The Tryptophan Strand of a DUF3630 Protein: A Nanobody Interface Examined Residue by Residue

A tryptophan on an exposed strand is the most distinctive feature of this site. Around it lie small nonpolar residues, a cysteine, a histidine and several glutamates, so a binder meets greasy surface and negative charge side by side. The target is a DUF3630 family protein from Salinimonas, and the binder is a nanobody, which reads the surface mainly through three loops, CDR1 to CDR3. The structures and the binding outcomes described here are all computed; no measured affinity supports them.

Target sequence: MQQLTRTAIQQALIRHDEVIVLSLALPETPLKAQQLTQALTKHFALIPGDADWGADRYQVALNTSGNNNELRCILCVEWLCEAIWLEPTGTTTIESLWQALTEEAPHNN

Starting nanobody sequence: DVQLVESGGGLVQPGGSLRLSCAASGDISNAFAVGWYRQAPGKQRELVATIFSEDLTLYADSVKGRFTISRDNAKNTVYLQMNSLRPEDTAVYYCNAKFFRRGGRIKSYWGQGTLVTVSS

Modelled complex:
């Protein structure tokens, strides 16, 4: 499996109402779902919470740590309906989540 | 409720083309994803193509370059243009539309399917 780049993730983002849909292939295994999580945390400086595994759903909170603007969201993968999306949580707005995810990468990354 | 009806299936020789249509009885303009799946006898259903709300598309590797998904929101219809058909494309093709509902739930609607047979 090819590792996802920041650019590949950014090109897959679709803002739909109050969520951000990821137009990526559905991860077929728990390992691939964890790899998607790791790519998001790596490229956007997020800290993952504990993974929550349901029968047909994977969820994990992704939050910033120590940054000026707090960002909180949940990554959701749903196998029954075959969808991947991010939901803002807490005080995070969809606008602030979108801006953070569509920013140009820092040069000192 | 949304009802989806597929049409355009049939028998075609290898190398041929077919255009599938999916007519919806309810408004699908708010669906975050509309797409085509297929199921060959004895196999699991697989994604063929999806079109998302901003007209971004996702294709299975096996159909890239040969199939094109499109939609016409005014006609409430989604199309799958299938070119360079191969025997392994033989399957029942299903239309699917996905909506977000309150409470973080997804509602998915399926058509009844249309049979595509690729055989000499």
């Amino acid at each position: 499996m090819q590792q996802l780049t920041r650019t590949a993730i950014q090109q897959a983002l679709i803002r739909h109402d109050e969520v951000i849909v990821l137009s990526l292939a559905l991860p077929e295994t728990p390992l691939k779902a964890q790899q998607l999580t790791q790519a998001l945390t790596k490229h956007f400086a997020l800290i993952p919470g504990d993974a929550d595994w349901g029968a047909d759903r994977y969820q994990v909170a992704l939050n910033t740590s120590g940054n000026n603007n707090e960002l909180r969201c949940i990554l959701c993968v749903e196998w029954l309906c075959e969808a991947i999306w991010l939901e803002p949580t807490g005080t995070t707005t969809i606008e602030s989540l979108w801006q953070a995810l569509t920013e140009e990468a820092p040069h000192n990354n | 409720d949304v009802q989806l009806v597929e049409s355009g299936g049939g028998l075609v020789q290898p190398g041929g083309s077919l255009r599938l249509s999916c007519a919806a009885s309810g408004d699908i303009s708010n669906a975050f994803a509309v797409g085509w799946y297929r199921q060959a006898p004895g196999k699991q259903r697989e994604l063929v193509a999806t079109i998302f709300s901003e007209d971004l598309t996702l294709y299975a590797d096996s159909v890239k370059g040969r199939f094109t998904i499109s939609r016409d929101n005014a006609k409430n219809t989604v199309y799958l243009q299938m070119n360079s058909l191969r025997p392994e494309d033989t399957a029942v093709y299903y239309c699917n539309a996905k909506f977000f509902r309150r409470g973080g739930r997804i509602k998915s609607y399926w058509g009844q399917g249309t049979l595509v047979t690729v055989s000499s």

Numbering runs sequentially along each chain and does not follow an antibody scheme. The tryptophan is target Trp85. In the starting model, binder Phe100 in CDR3 packs against it and against target His16, Val19 and Val21. Binder Phe32 in CDR1 covers His16, Val21 and Ala83, while Phe52 in CDR2 lies on Ile14, Val21 and Ser23. Binder Lys98 and Ile106, both in CDR3, rest on Cys81, with Lys98 also reaching Glu82 and Ile106 reaching Trp85. Framework Tyr37 hydrogen-bonds to Glu82. Each trial below alters the parent, meaning the best design so far.

Trial 1. The mutations are F32Y, F52V and S53P. In the parent, Phe32 packs on target His16, Val21 and Ala83, Phe52 covers Ile14, Val21 and Ser23, and Ser53 hydrogen-bonds to His16. The triple mutant is predicted to bind far worse, and the parent is kept. The model does not settle on a reliable arrangement, so no new contacts can be read. One plausible factor is that valine offers much less nonpolar surface than phenylalanine, but the three changes cannot be separated.

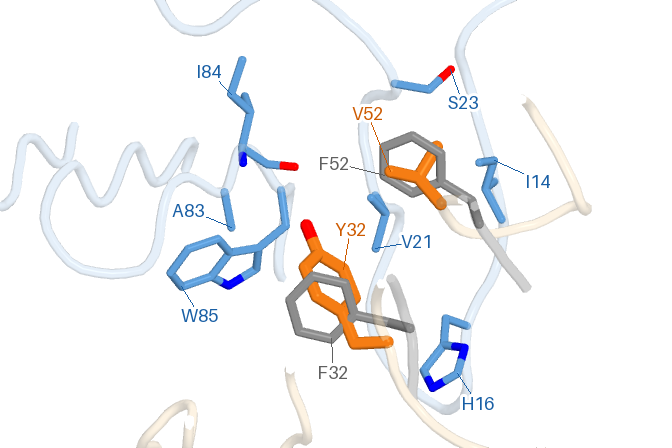
Close-up of F32Y and F52V laid onto the earlier design's pose, near target His16, Val21 and Ala83, with the old side chains gray, the new ones orange and the target's residues blue. The close-ups each come from a single predicted structure, whose polar contacts are dashed; the discussion ignores those that don't recur across predictions.

Trial 2. The mutation is S108Q, near the end of CDR3. Ser108 only grazes target Cys81. Predicted affinity increases, and S108Q is carried into the new parent. Gln108 now packs on Cys81. Because this is a single change, the gain belongs to it, probably because the longer side chain covers target surface that serine cannot reach.

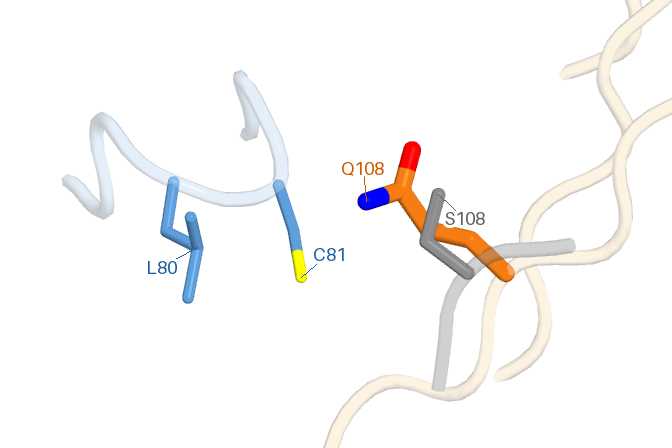
Close-up of S108Q beside target Leu80 and Cys81.

Trial 3. The mutation is R102P, in the middle of CDR3. Arg102 has no lasting contact with the target in this parent. Predicted binding is essentially unchanged, and the parent stands. Pro102 makes no steady contact either, which fits the flat result: neither side chain appears to take part in the interface as modelled here.

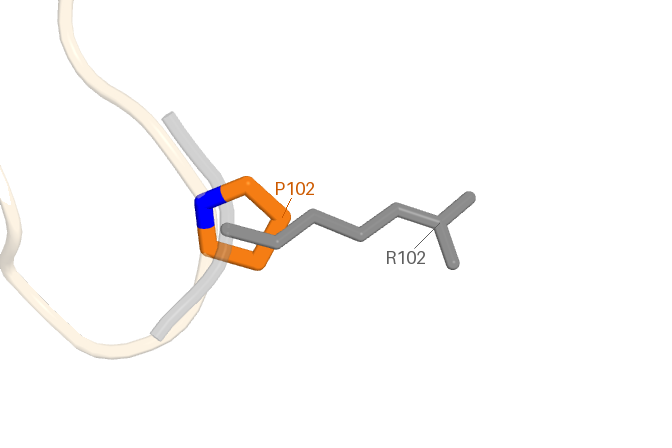
Close-up of R102P, with no target residue close enough to be drawn.

Trial 4. The mutations are F52W and E54N in CDR2, with G104P in CDR3. Phe52 packs on target Ile14, Val21 and Ser23, Glu54 has no steady partner, and the backbone of Gly104 hydrogen-bonds to target Arg57. The combination is predicted to bind far better, and all three mutations enter the parent. Trp52 packs on Ile14, Ser23 and Leu24. The Asn54 side chain hydrogen-bonds to the backbone of Gln11 and to Ser23, and also packs on Ile14. Pro104 lies on Glu18, Val19 and Glu87, while the backbone of neighboring Gly103 gains a hydrogen bond to Glu18. Some contacts disappear, among them those of binder Leu56 with Ile14 and Leu58 with Leu24. The new polar and nonpolar contacts plausibly outweigh these losses, though no single mutation can claim the gain.

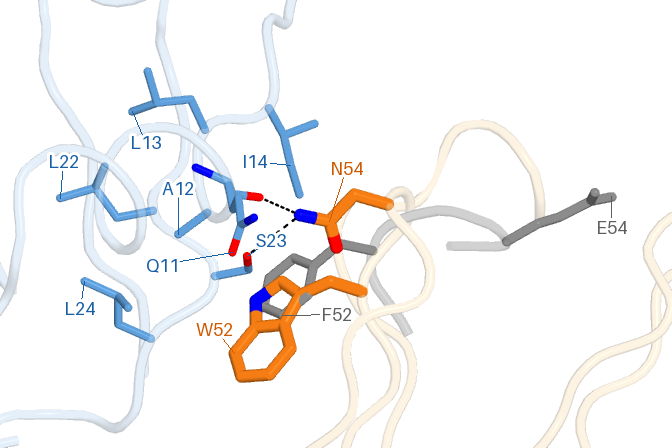
Close-up of F52W and E54N near target Gln11, Ile14, Ser23 and Leu24.

Trial 5. The mutations are N54S, R101H and I106V. Asn54 makes the hydrogen bonds to Gln11 and Ser23 just described, Arg101 skims target Glu18, and Ile106 packs on Cys81 and Trp85. This variant is predicted to bind far worse, so the parent is retained. Ser54 keeps only its packing on Ile14, His101 has no steady contact, and Val106 still covers Cys81 and Trp85. Nearby, Trp52 loses Leu24, Gly103 loses its hydrogen bond to Glu18, and Pro104 loses Val19. The shorter serine probably cannot replace asparagine's hydrogen bonds, but the other two changes may contribute.

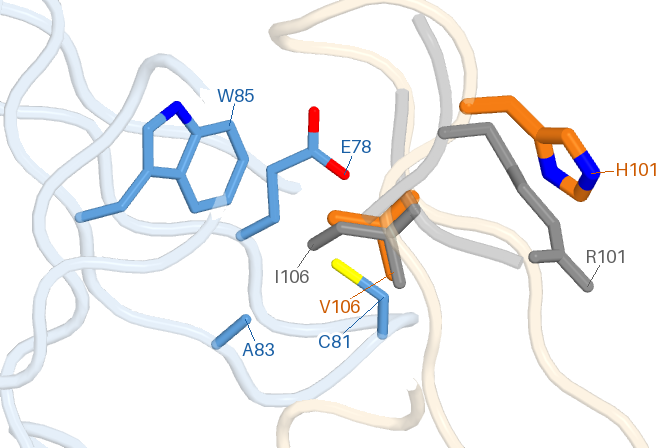
Close-up of I106V and R101H near target Cys81, Ala83 and Trp85.

Trial 6. The mutation is R102S. In the present parent, Arg102 lightly touches target Glu18. Predicted affinity decreases, and the parent does not change. Ser102 has no steady contact, and the adjoining stretch loses both the Gly103 backbone hydrogen bond to Glu18 and the packing of Pro104 on Val19. Removing a positive charge close to an acidic residue is a likely cause.

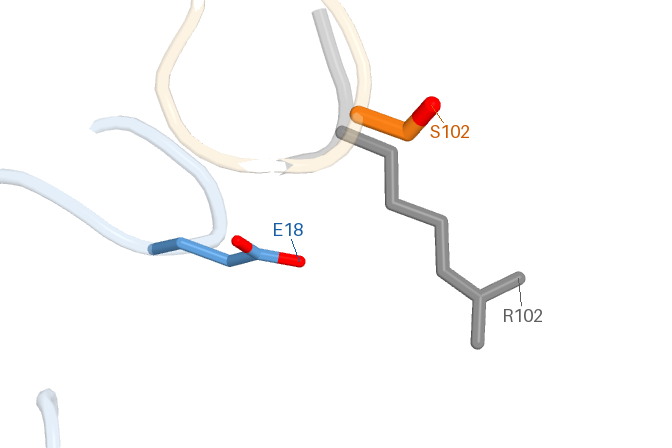
Close-up of R102S beside target Glu18.

Trial 7. The mutations are S53Y, F100L and G103M. Ser53 brushes target Ile14, Phe100 packs on Val19, Val21 and Trp85, and the backbone of Gly103 hydrogen-bonds to Glu18. Predicted binding is far weaker, leaving the parent in place. No dependable arrangement emerges from the model. Two bulky side chains replacing small residues may crowd the interface, but the effect cannot be assigned to any one position.

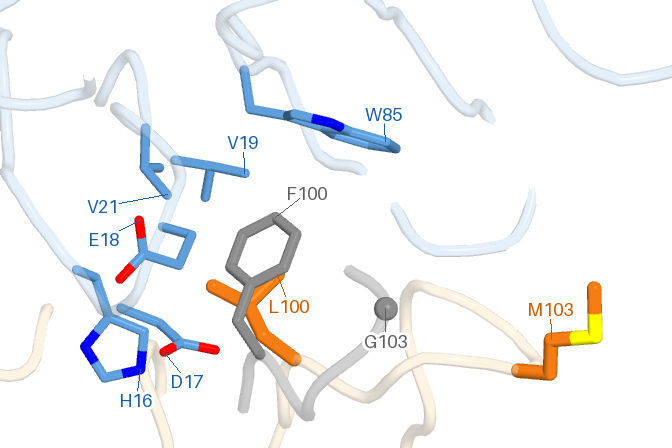
Close-up of F100L and G103M near target His16, Glu18, Val19, Val21 and Trp85.

Trial 8. The mutations are W52N, P104R and I106K. Trp52 packs on target Ile14, Ser23 and Leu24, Pro104 on Glu18, Val19 and Glu87, and Ile106 on Cys81 and Trp85. The variant is predicted to bind far worse and is set aside. Its contacts cannot be read with confidence. Polar or charged groups replace three packing residues at once, which plausibly costs nonpolar contact, even with acidic target residues nearby.

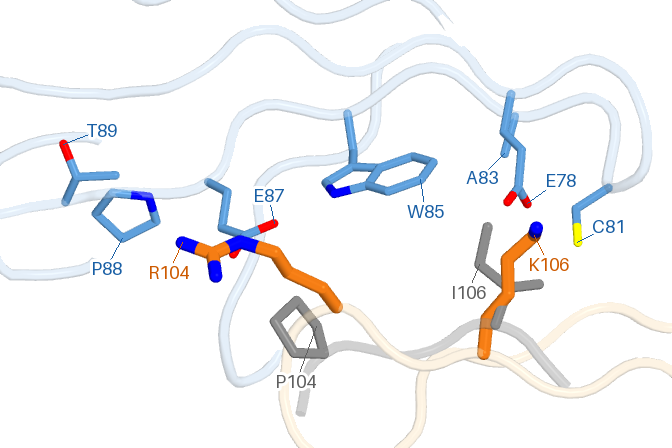
Close-up of I106K and P104R laid onto the earlier design's pose, near target Cys81, Trp85 and Glu87.

Trial 9. The mutation is F100Y. Phe100 packs on target Val19, Val21 and Trp85. This single change is predicted to bind far worse, and the parent keeps its phenylalanine. Tyr100 still packs on Val19, and its backbone gains a hydrogen bond to His16, but its steady contacts with Val21 and Trp85 are gone. Elsewhere, Ile106 picks up Ala83, while Lys98 loses Cys81, Gly103 loses its hydrogen bond to Glu18, and Pro104 loses Val19. The added hydroxyl is probably poorly suited to a largely nonpolar spot.

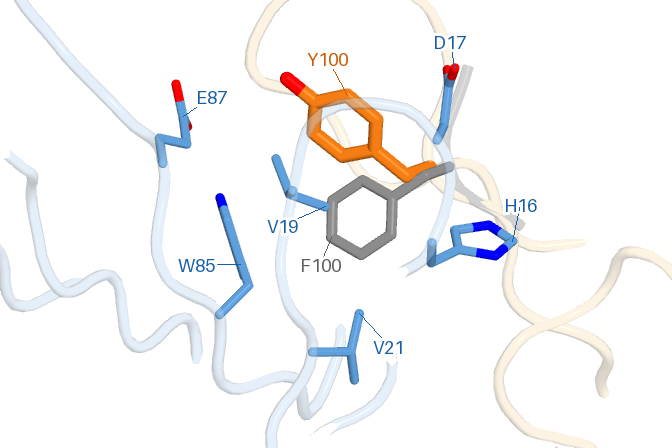
Close-up of F100Y near target His16, Val19, Val21 and Trp85.

Trial 10. The mutations are W52F, N54E and Q108T. Trp52 packs on target Ile14, Ser23 and Leu24, Asn54 hydrogen-bonds to Ser23 and the backbone of Gln11, and Gln108 packs on Cys81. Predicted affinity drops sharply, and none of the changes is adopted. The model gives no trustworthy view of the new contacts. All three replacements give up size or hydrogen-bonding ability that the parent uses, a reasonable but unproven explanation.

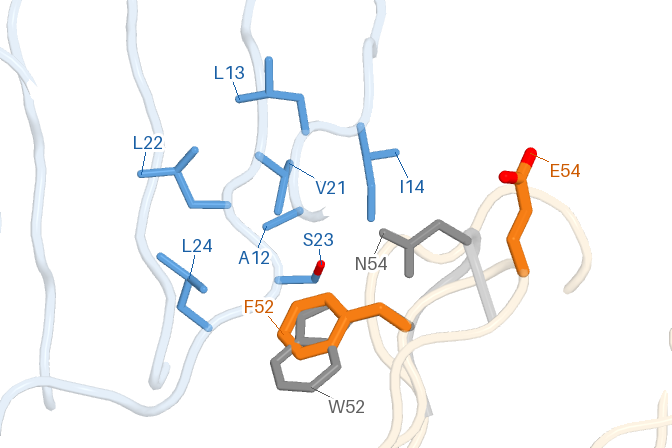
Close-up of W52F and N54E laid onto the earlier design's pose, near target Ile14, Ser23 and Leu24.

Trial 11. The mutation is F100M. Phe100 packs on target Val19, Val21 and Trp85. The variant is predicted to bind better, and Met100 joins the parent. The new side chain packs on His16 and Val19, without steady contact to Val21 or Trp85, and Phe32 loses its packing on His16. The contacts do not explain the improvement; they show only that a nonpolar, non-aromatic side chain can serve here.

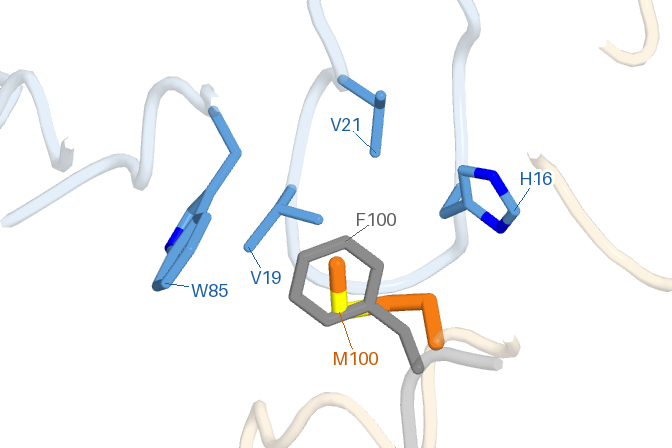
Close-up of F100M near target His16, Val19, Val21 and Trp85.

Trial 12. The mutations are N54Q, K98I and R102Y. Asn54 hydrogen-bonds to target Ser23 and the backbone of Gln11, Lys98 packs on Cys81 and Glu82, and Arg102 lightly touches Glu18. The combination is predicted to bind far worse, so the parent remains. The altered interface is not modelled reliably. Two positive charges near glutamates are lost together, a likely handicap, although N54Q may matter as well.

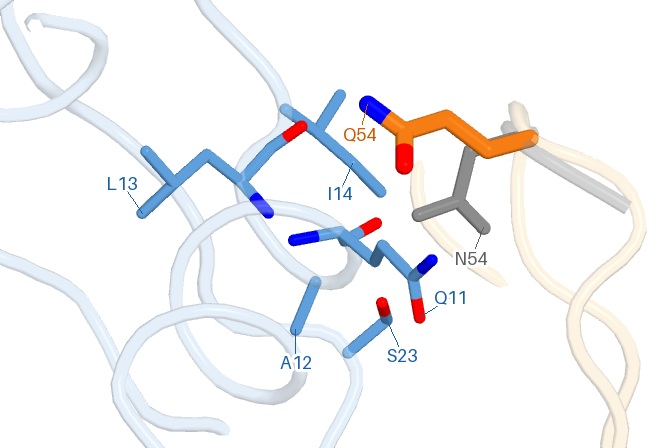
Close-up of N54Q laid onto the earlier design's pose, near target Gln11, Ile14 and Ser23.

Trial 13. The mutations are L56F, R102W and P104G. Leu56 grazes target Gln11, Ala12 and Ser23, Arg102 skims Glu18, and Pro104 packs on Glu18, Val19 and Glu87. Predicted binding is weaker, and the parent is unchanged. Phe56 packs firmly on Gln11, Ala12 and Ser23, and Phe32 regains His16. Trp102, however, has no steady contact, Gly104 makes only passing ones, and Gly103 loses its hydrogen bond to Glu18. Met100 exchanges His16 for Trp85. The better CDR2 packing apparently does not offset what CDR3 loses around Glu18.

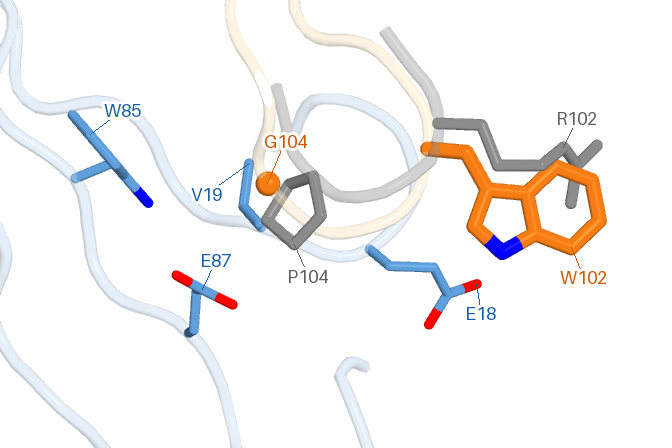
Close-up of P104G and R102W near target Glu18, Val19, Trp85 and Glu87.

Trial 14. The mutation is F32N. Phe32 packs on target Val21 and Ala83. Alone, this change is predicted to bind far worse, and Phe32 stays. Asn32 still packs on Val21 but not on Ala83, and Asn54 loses its hydrogen bond to the backbone of Gln11. A smaller, polar side chain is probably a poor substitute for an aromatic ring on this nonpolar patch.

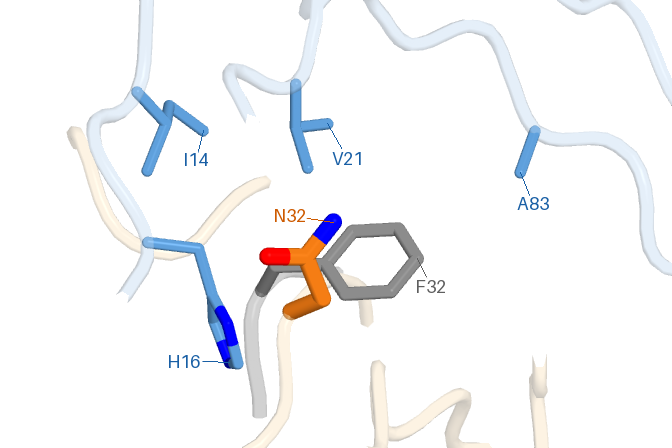
Close-up of F32N near target His16, Val21 and Ala83.

Trial 15. The mutations are N54K, K98Y and M100F. Asn54 hydrogen-bonds to target Ser23 and the backbone of Gln11, Lys98 packs on Cys81 and Glu82, and Met100 packs on His16 and Val19. The triple mutant is predicted to bind far worse and is not carried forward. Its contacts remain unresolved. K98Y removes a positive charge beside Glu82, which may hurt, but the three effects are inseparable.

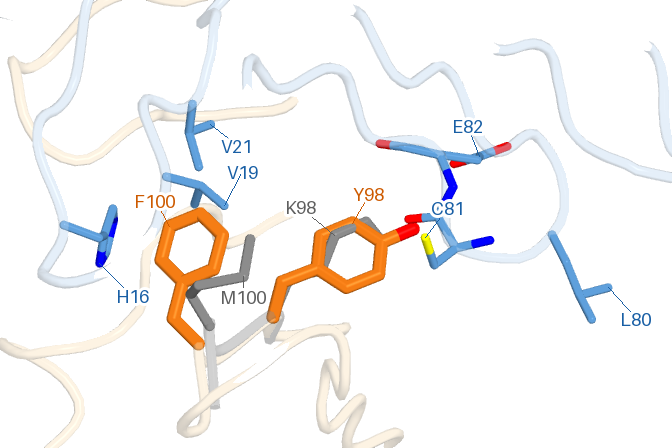
Close-up of M100F and K98Y laid onto the earlier design's pose, near target His16, Val19, Cys81 and Glu82.

Trial 16. The mutations are N54I, L56Y and G103N. Asn54 hydrogen-bonds to target Ser23 and the backbone of Gln11, Leu56 grazes Gln11, Ala12 and Ser23, and the Gly103 backbone hydrogen-bonds to Glu18. Predicted affinity decreases greatly, and the parent holds. Ile54 packs on Ala12 and Ile14, and Tyr56 packs on Gln11 and hydrogen-bonds to its backbone. Asn103 has no steady contact. Arg102 and Arg105 form salt bridges with Glu18, yet Lys98 loses Cys81 and Pro104 loses Val19 and Glu87. Isoleucine cannot make the side-chain hydrogen bonds of asparagine, a likely part of the cost.

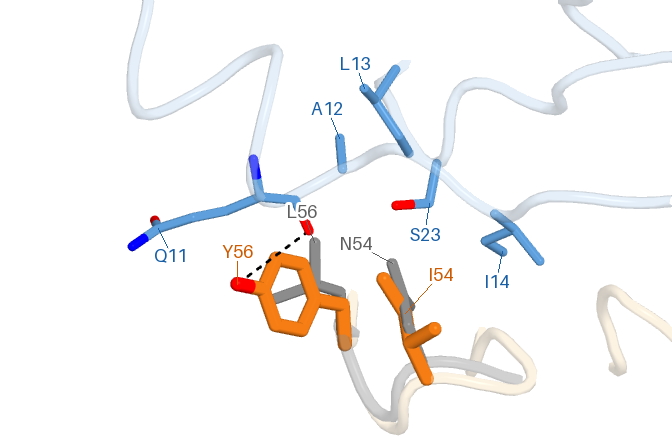
Close-up of N54I and L56Y near target Gln11, Ala12, Ile14 and Ser23.

The best design overall is the parent that emerges from trial 11. It carries F52W, E54N, F100M, G104P and S108Q, and is predicted to bind far better than the starting nanobody.

Final nanobody sequence: DVQLVESGGGLVQPGGSLRLSCAASGDISNAFAVGWYRQAPGKQRELVATIWSNDLTLYADSVKGRFTISRDNAKNTVYLQMNSLRPEDTAVYYCNAKFMRRGPRIKQYWGQGTLVTVSS

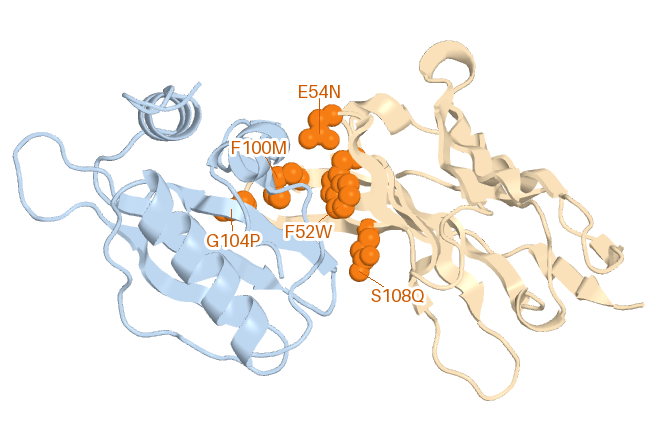
The whole final complex, with the target pale blue, the binder pale orange and the side chains that differ from the start shown as orange spheres.

What this target wants from a binder, as far as the predictions show, is nonpolar cover over its strands with polar groups placed selectively at the edges. The clearest evidence comes from single mutations. Position 32 favors phenylalanine over asparagine against Val21 and Ala83. Position 100 favors a nonpolar side chain: methionine is preferred to phenylalanine, and tyrosine fares badly. Position 108 favors glutamine, which packs on Cys81 and in the final model also hydrogen-bonds to the backbone of Leu80. Position 102 favors arginine over serine once the loop lies near Glu18, although proline is tolerated there in an earlier parent where arginine has no steady contact.

Other preferences rest on combined mutations and are less certain. Tryptophan at 52 suits the surface formed by Ile14, Ser23 and Leu24. Asparagine at 54 appears in the best designs, and every variant that replaces it is predicted to bind far worse, always alongside other changes. Lysine at 98, near Glu82, and proline at 104, against Val19 and the flanking glutamates, are likewise worth keeping. So are glycine at 103, whose backbone reaches Glu18, and isoleucine at 106, over Cys81 and Trp85.

The predictions advise against placing polar groups at the nonpolar contacts of positions 32 and 100, and against giving up the arginine near Glu18. They also caution that new contacts do not guarantee a gain: extra packing at position 56, or new salt bridges to Glu18, can accompany weaker predicted binding when established contacts are lost.